The binder covers a mixed surface on its target, a DUF1450 domain-containing protein from Tumebacillus. A helical stretch of the target presents hydrophobic side chains between aspartates, while neighboring strands and loops add nonpolar patches, serines and more charged groups, most of them acidic.

Target sequence: MEATEKRFTIEVCSSNQFLDDIETVDWLIATYPEVAIEPADCLDRCGICIRYAYVVINDDFLYAHSVPELKEKIVGYLDSHRAGREDAQK

The starting minibinder, 92 residues long: SEEKIRKKLKKRVKLFKKMARTQAEIKAEEKGSEEEREMYEKIIEYLDELEGYVEEKPLEEVKEFIEEAKKNPNLRKFMRGMLNAFEKVLAQ

In silico complex, binder last:
């Protein structure tokens, strides 16, 4: 049985406001079983970290002015990749 | 306040345990990833011990417990990020 599932790694800076929203992070883990979330030390984006919620998903940088807005961007990112994965064999 | 800090620490421990369990499960399914799976299992063991400290010890002892773990120069990314997040909570 060959898996076509793609694993997503979401890196969250330990200093960023996104990690402070425990309920949102917990919801993502429960809703997307193909997602792994990892804390990271400083990702060298301290200016962005102070002003924005942000994550890195498989080396793609997503940010927003608020955690709820970032959550919607993350969901859109994940849903678009799930929808287009019919051909991803191996 | 100390009570608020303890509440935040407890929530963070539970969240990090979920994150580490997810990683251990992923690594259990991947070829050649047994060492990485074992690393995440040890992170879970550490978090179980830290949870007991958060429940029963003065925050100063909790801080010392975390600082001692950070003395290991070979910490990998997950552990380093996790410990830094706990330190941030304790600095509030």
């Amino acid at each position: 049985m060959e898996a076509t599932e793609k694993r997503f790694t979401i890196e969250v800076c330990s200093s960023n406001q996104f990690l402070d929203d425990i309920e949102t992070v917990d919801w993502l883990i429960a809703t997307y079983p193909e997602v792994a979330i990892e804390p990271a030390d400083c990702l060298d984006r301290c200016g962005i970290c102070i002003r924005y919620a942000y994550v890195v998903i498989n080396d793609d940088f997503l940010y927003a002015h608020s955690v709820p807005e970032l959550k919607e961007k993350i969901v859109g990112y994940l849903d678009s990749h799930r929808a287009g994965r019919e051909d991803a064999q191996k | 306040s100390e009570e608020k800090i303890r509440k935040k620490l407890k929530k963070r421990v539970k969240l990090f345990k979920k994150m580490a369990r997810t990683q251990a499960e992923i690594k259990a399914e991947e070829k050649g990833s047994e060492e990485e799976r074992e690393m995440y299992e040890k992170i879970i063991e550490y978090l179980d011990e830290l949870e007991g400290y958060v429940e029963e010890k003065p925050l100063e002892e909790v801080k010392e417990f975390i600082e001692e773990a950070k003395k290991n120069p070979n910490l990998r990314k997950f552990m380093r990020g996790m410990l830094n997040a706990f330190e941030k909570v304790l600095a509030q």

Binder helix 1 runs from target Asp20 and Ile22 across to Ile37, Pro39 and Arg7. Binder helix 4 meets target Glu11, Ser14, Ser15 and the strand from Glu38 to Asp41. All structures here are modeled, and every effect on binding is an estimate that no experiment has tested. Each design is made from, and compared with, the best one so far, called the parent.

The first design combines L15M, F78R and R80Y. In the parent, Leu15 lies against target Ile22, Val25 and Asp26, Phe78 rests on target Glu38 and Pro39, and Arg80 forms a salt bridge with target Asp41. Once these mutations are introduced, the binder is predicted to become far weaker, and it cannot be placed reliably on the target. Altering two hydrophobic contacts and a charge pair together probably removes too much support.

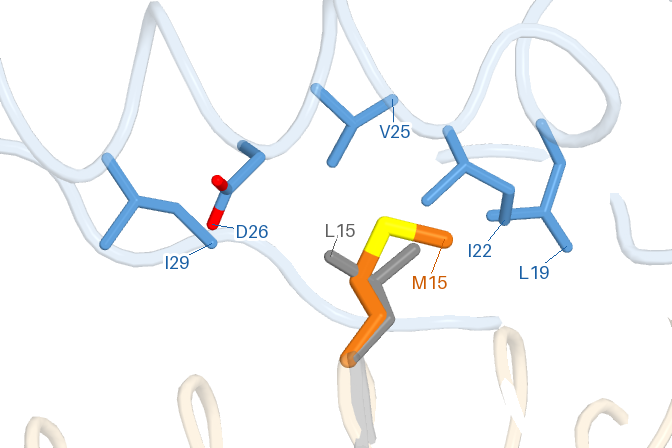
L15M overlaid on the parent's pose, with the old side chain gray, the new one orange, and target residues including Ile22, Val25 and Asp26 blue. The close-ups each come from a single predicted structure, whose polar contacts are dashed; the text counts only contacts that most of the models share.

Next come L15E, at the same leucine beside target Ile22 and Val25, and E29Q, at a glutamate with no lasting target contact. The pair may render the binder far less potent at binding than the parent, according to the prediction. No dependable complex emerges. The likely cause is the cost of burying a carboxylate among hydrophobic groups and near target Asp26, although L15E is not tested alone.

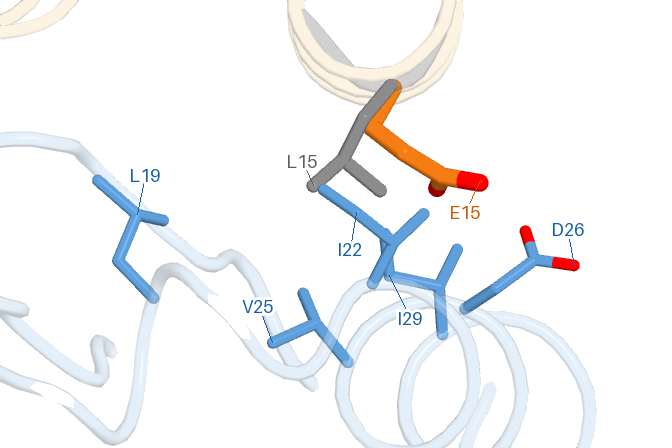
L15E superimposed on the parent's pose, near target Ile22, Val25 and Asp26.

I44V shortens a side chain in binder helix 2, and R76S replaces a loop arginine. Neither original residue consistently touches the target. With these mutations, the modeled association seems to hold, and the parent is kept. The new residues also stay off the interface. Binder Arg80 loses its salt bridge to target Asp41, which suggests that this pairing is dispensable.

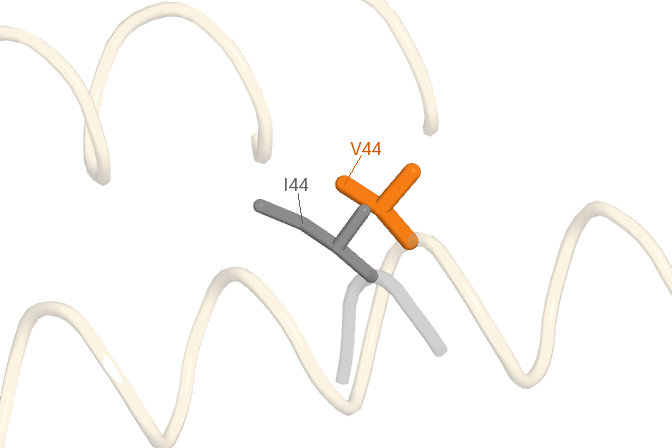
I44V, with no target residue close enough to draw.

T22Y enlarges a threonine that grazes target Ile29 and Val35, while R80N removes the arginine paired with target Asp41. When you put both into the binder, predicted affinity falls sharply, and the binding mode becomes uncertain. Since the Arg80 salt bridge appears expendable, crowding by the tyrosine ring is a plausible explanation, but either mutation could contribute.

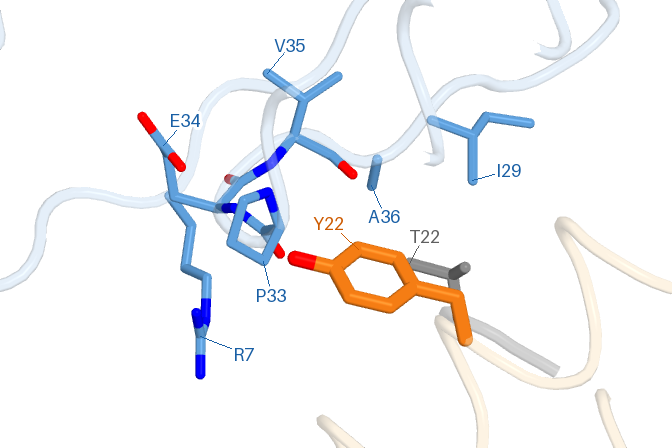
T22Y laid onto the parent's pose, near target Ile29, Val35 and Ala36.

R12H replaces the helix 1 arginine that pairs with target Asp20, and A85F enlarges a helix 4 alanine touching target Ser14. Once they are introduced, the binder is predicted to bind more tightly, and this design becomes the parent. His12 hydrogen-bonds to the backbone of target Leu19 and contacts Asp20 and Ile22, while Phe85 reaches target Leu19 as well as Ser14. Binder Lys8 now pairs with target Asp20, and binder Lys77 meets target Ala40. The gain may come from both helices closing around Leu19 while the neighboring aspartate keeps a charged partner.

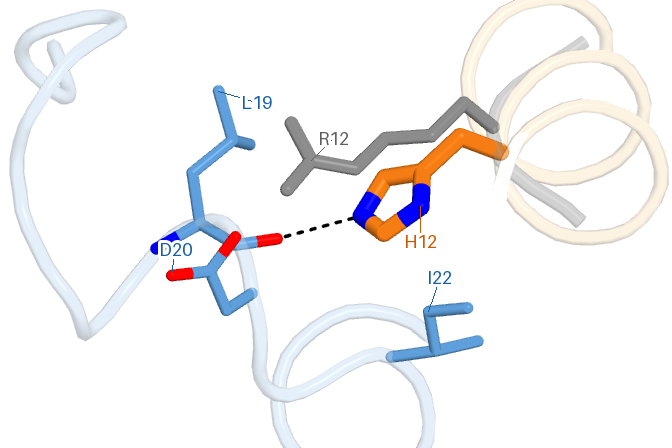
R12H beside target Leu19, Asp20 and Ile22.

H12R and F85S change those same two residues, both now touching target Leu19. Together they may render the binder much less potent in computed binding than its parent. Arg12 pairs with target Asp20 again, binder Lys8 loses that partner, and Ser85 touches only target Ser14. Binder Leu15 picks up target Leu19 but loses Asp26, and binder Lys11 leaves target Ile22. The result supports the value of covering Leu19 from these positions, without separating their roles.

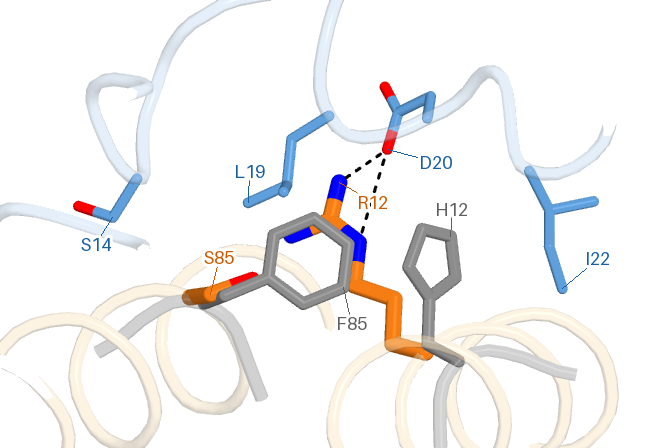
H12R and F85S with target Ser14, Leu19, Asp20 and Ile22.

M19E alters a methionine lying across target Ile37, Glu38 and Pro39. Its companion, K88H, replaces a lysine that hydrogen-bonds to the backbone of target Ser14, touches Ser15 and pairs with Asp20. With both, the predicted association seems to deteriorate severely, leaving no trustworthy bound arrangement. Adding a negative charge near target Glu38 while removing a positive one probably suits this acidic surface poorly.

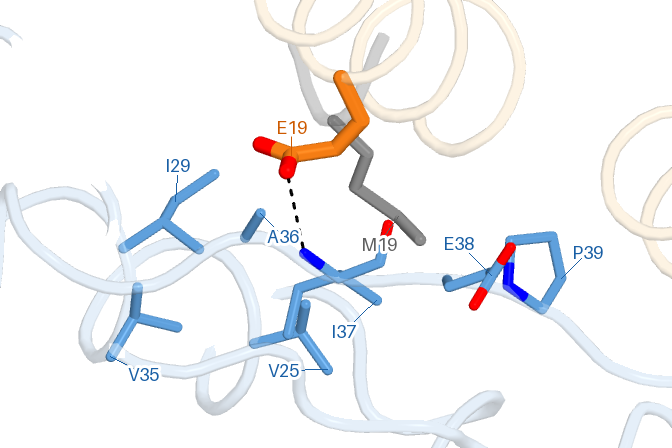
M19E near target Ile37, Glu38 and Pro39.

E60S changes a helix 3 glutamate with no regular target contact, and N84K lengthens an asparagine that only brushes target Ser14 and Asp41. When you put them into the binder, computed affinity rises, and both are carried forward. Lys84 lies against both target residues and hydrogen-bonds to the Asp41 backbone, although binder Lys18 and Arg80 lose some packing. The lysine's reach and charge are the likelier source of the gain, but E60S may contribute.

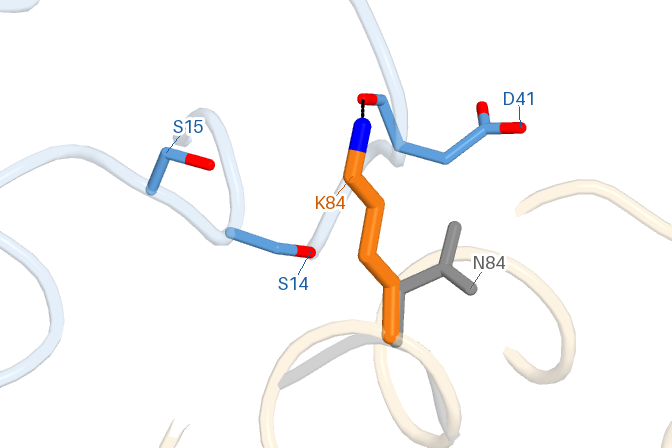
N84K with target Ser14, Ser15 and Asp41.

I44V now appears with the loop mutation P58S, both at positions without steady target contact. Once they are introduced, the binder is expected to be neither tighter nor weaker, so the parent stays. Neither new residue engages the target, though binder Arg80 regains packing against target Asp41. Position 44 again seems to tolerate a smaller side chain.

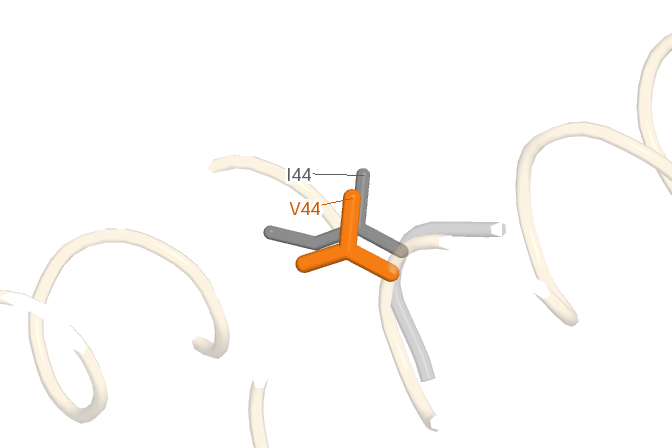
I44V in the binder, with no target residue within drawing range.

L15F, K77R and K84H act on both contact helices. Leu15 sits against target Ile22, Val25 and Asp26; Lys77 pairs with target Glu11 and touches Ala40; Lys84 meets target Ser14 and Asp41. The three may render the binder far less potent at binding in the model, which finds no convincing placement. A phenyl ring may be too bulky for the leucine's site, and histidine lacks lysine's reach and dependable charge.

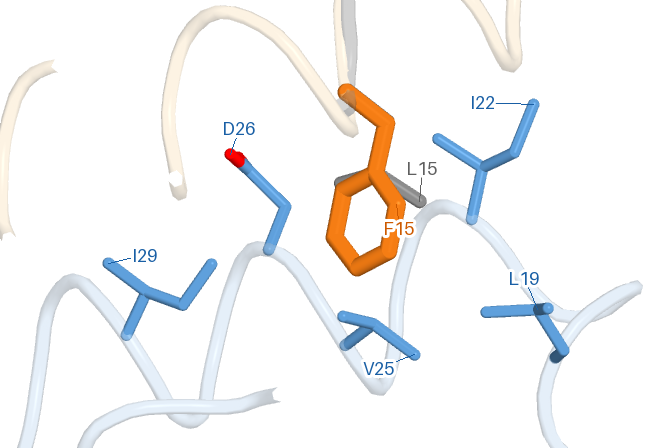
L15F overlaid on the parent's pose, among target Ile22, Val25, Asp26 and Ile29.

R21E and A24V in helix 1 accompany Y46W in helix 2. None of the original residues maintains contact with the target. With these mutations, the modeled association seems to improve, and all three pass into the new parent. The replacements remain outside the interface, but binder Lys18, Ile26 and Arg80 gain packing against target Ile29, Ala36 and Asp41, respectively, while binder Met19 leaves target Glu38 and Pro39. The helices may settle differently, though the contacts do not clearly explain the gain.

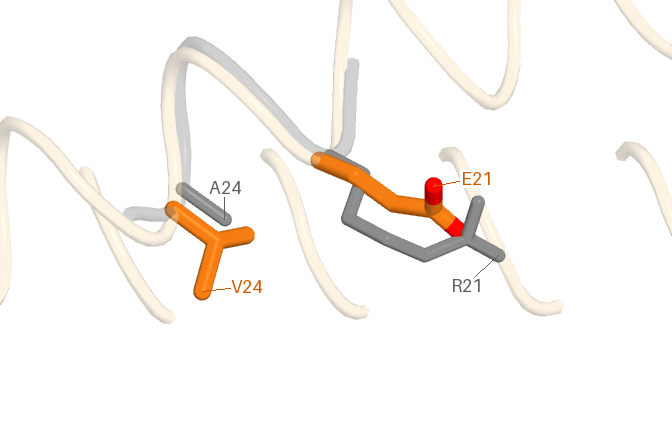
R21E and A24V, with no target residue near enough to show.

K18I replaces a lysine that pairs with target Asp26 and touches Ile29, and F78M replaces the ring resting on target Glu38 and Pro39. When you put these into the binder, predicted affinity drops steeply, and no well-defined complex remains. Isoleucine cannot form the salt bridge, and flexible methionine may match proline less well than a flat ring does. Either loss could be responsible.

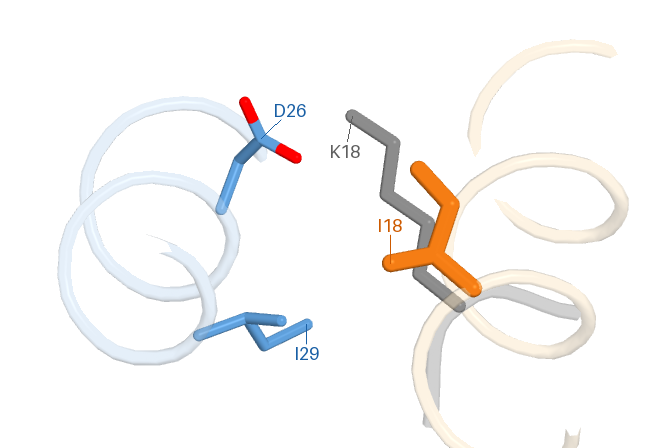
K18I superimposed on the parent's pose, beside target Asp26 and Ile29.

The next design carries K11R, L15N and R80E. Lys11 touches target Ile22, Leu15 nestles among target Ile22, Val25, Asp26 and Ile29, and Arg80 pairs with target Asp41. Once the mutations are introduced, the binder is predicted to be much weaker, and its position on the target is unresolved. Asparagine brings a polar amide to a largely nonpolar patch, and glutamate would face a like charge, so both are reasonable suspects.

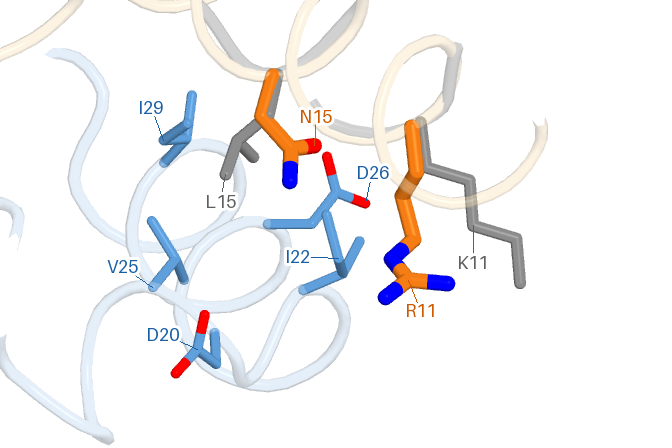
L15N and K11R laid onto the parent's pose, near target Ile22, Val25 and Asp26.

K11W and H12V change neighbors that both touch target Ile22, with His12 also hydrogen-bonding to the target's Leu19 backbone. They may leave the binder about as potent in predicted binding as the parent, which is retained. Both new residues contact target Ile22, and Trp11 adds packing against target Glu23 and a hydrogen bond to Asp26. These gains may offset losses that include the histidine's hydrogen bond and the salt bridge from binder Lys8 to target Asp20.

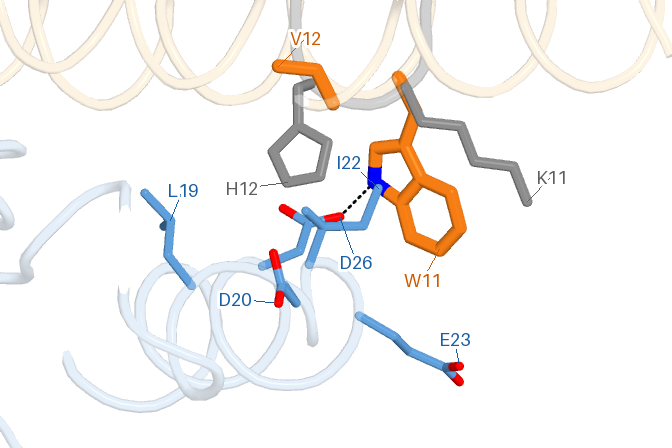
K11W and H12V with target Leu19, Ile22, Glu23 and Asp26.

E30L removes a loop glutamate paired with target Arg7, and F85W enlarges the ring against target Ser14 and Leu19. With this pair, the computed association seems to deteriorate. Leu30 only skims target Arg7, while Trp85 keeps the ring's contacts and hydrogen-bonds to target Asp20. Elsewhere, binder Lys8 and Lys77 lose their salt bridges, and binder Phe78 leaves target Glu38. The new hydrogen bond apparently cannot repay these scattered losses.

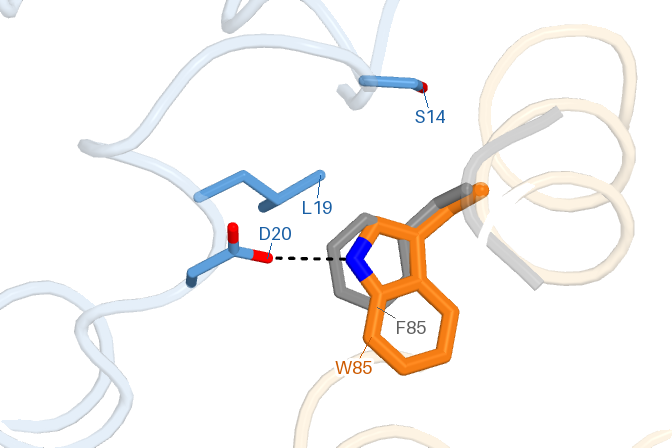
F85W beside target Ser14, Leu19 and Asp20.

I26Y replaces an isoleucine touching target Arg7 and Ala36, and F85Y adds a hydroxyl to the ring on target Ser14 and Leu19. When you put both into the binder, predicted affinity holds, and the parent stays. Tyr26 contacts target Thr9 and Ala36, while Tyr85 preserves the ring's packing and hydrogen-bonds to target Asp20. Binder Met19 gains contacts and binder Glu30 loses its salt bridge to target Arg7, so gains and losses may roughly cancel.

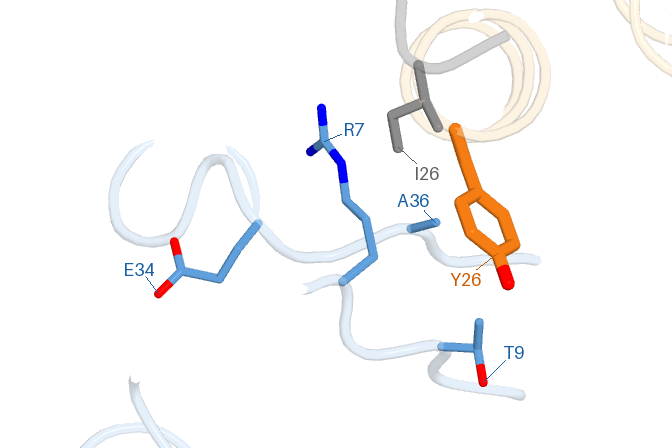
I26Y with target Arg7, Thr9, Glu34 and Ala36.

The best design overall carries R12H, R21E, A24V, Y46W, E60S, N84K and A85F, and is predicted to bind far better than the starting binder.

Its sequence: SEEKIRKKLKKHVKLFKKMAETQVEIKAEEKGSEEEREMYEKIIEWLDELEGYVEEKPLSEVKEFIEEAKKNPNLRKFMRGMLKFFEKVLAQ

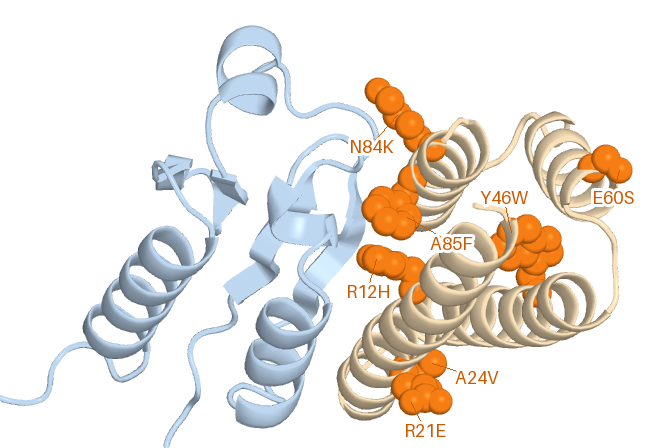
The final complex, with the target pale blue, the binder pale orange and side chains that differ from the start as orange spheres.

Against this target, the predictions favor a hydrophobic center bordered by positive side chains. The center uses binder Leu15 against target Ile22, Val25 and Ile29, binder Met19 against target Ile37, and binder Phe16 and Phe78 against target Pro39. Target Leu19 is well served by an aromatic ring at binder position 85, phenylalanine or perhaps tyrosine, together with histidine at 12, although valine there is tolerated alongside Trp11. At the border, binder Lys18, Lys77, Arg80 and Lys84 meet target Asp26, Glu11 and Asp41, though some individual salt bridges seem dispensable.

The predictions disfavor designs that put polar or charged residues into the center, add acids opposite the target's carboxylates, or place a bulky ring at binder position 22. Every design that replaces binder Leu15, Phe78 or Arg80 fares much worse, always in company with other mutations, so keeping them is the cautious choice. Positions outside the interface remain worth exploring, since changes there can also improve predicted binding.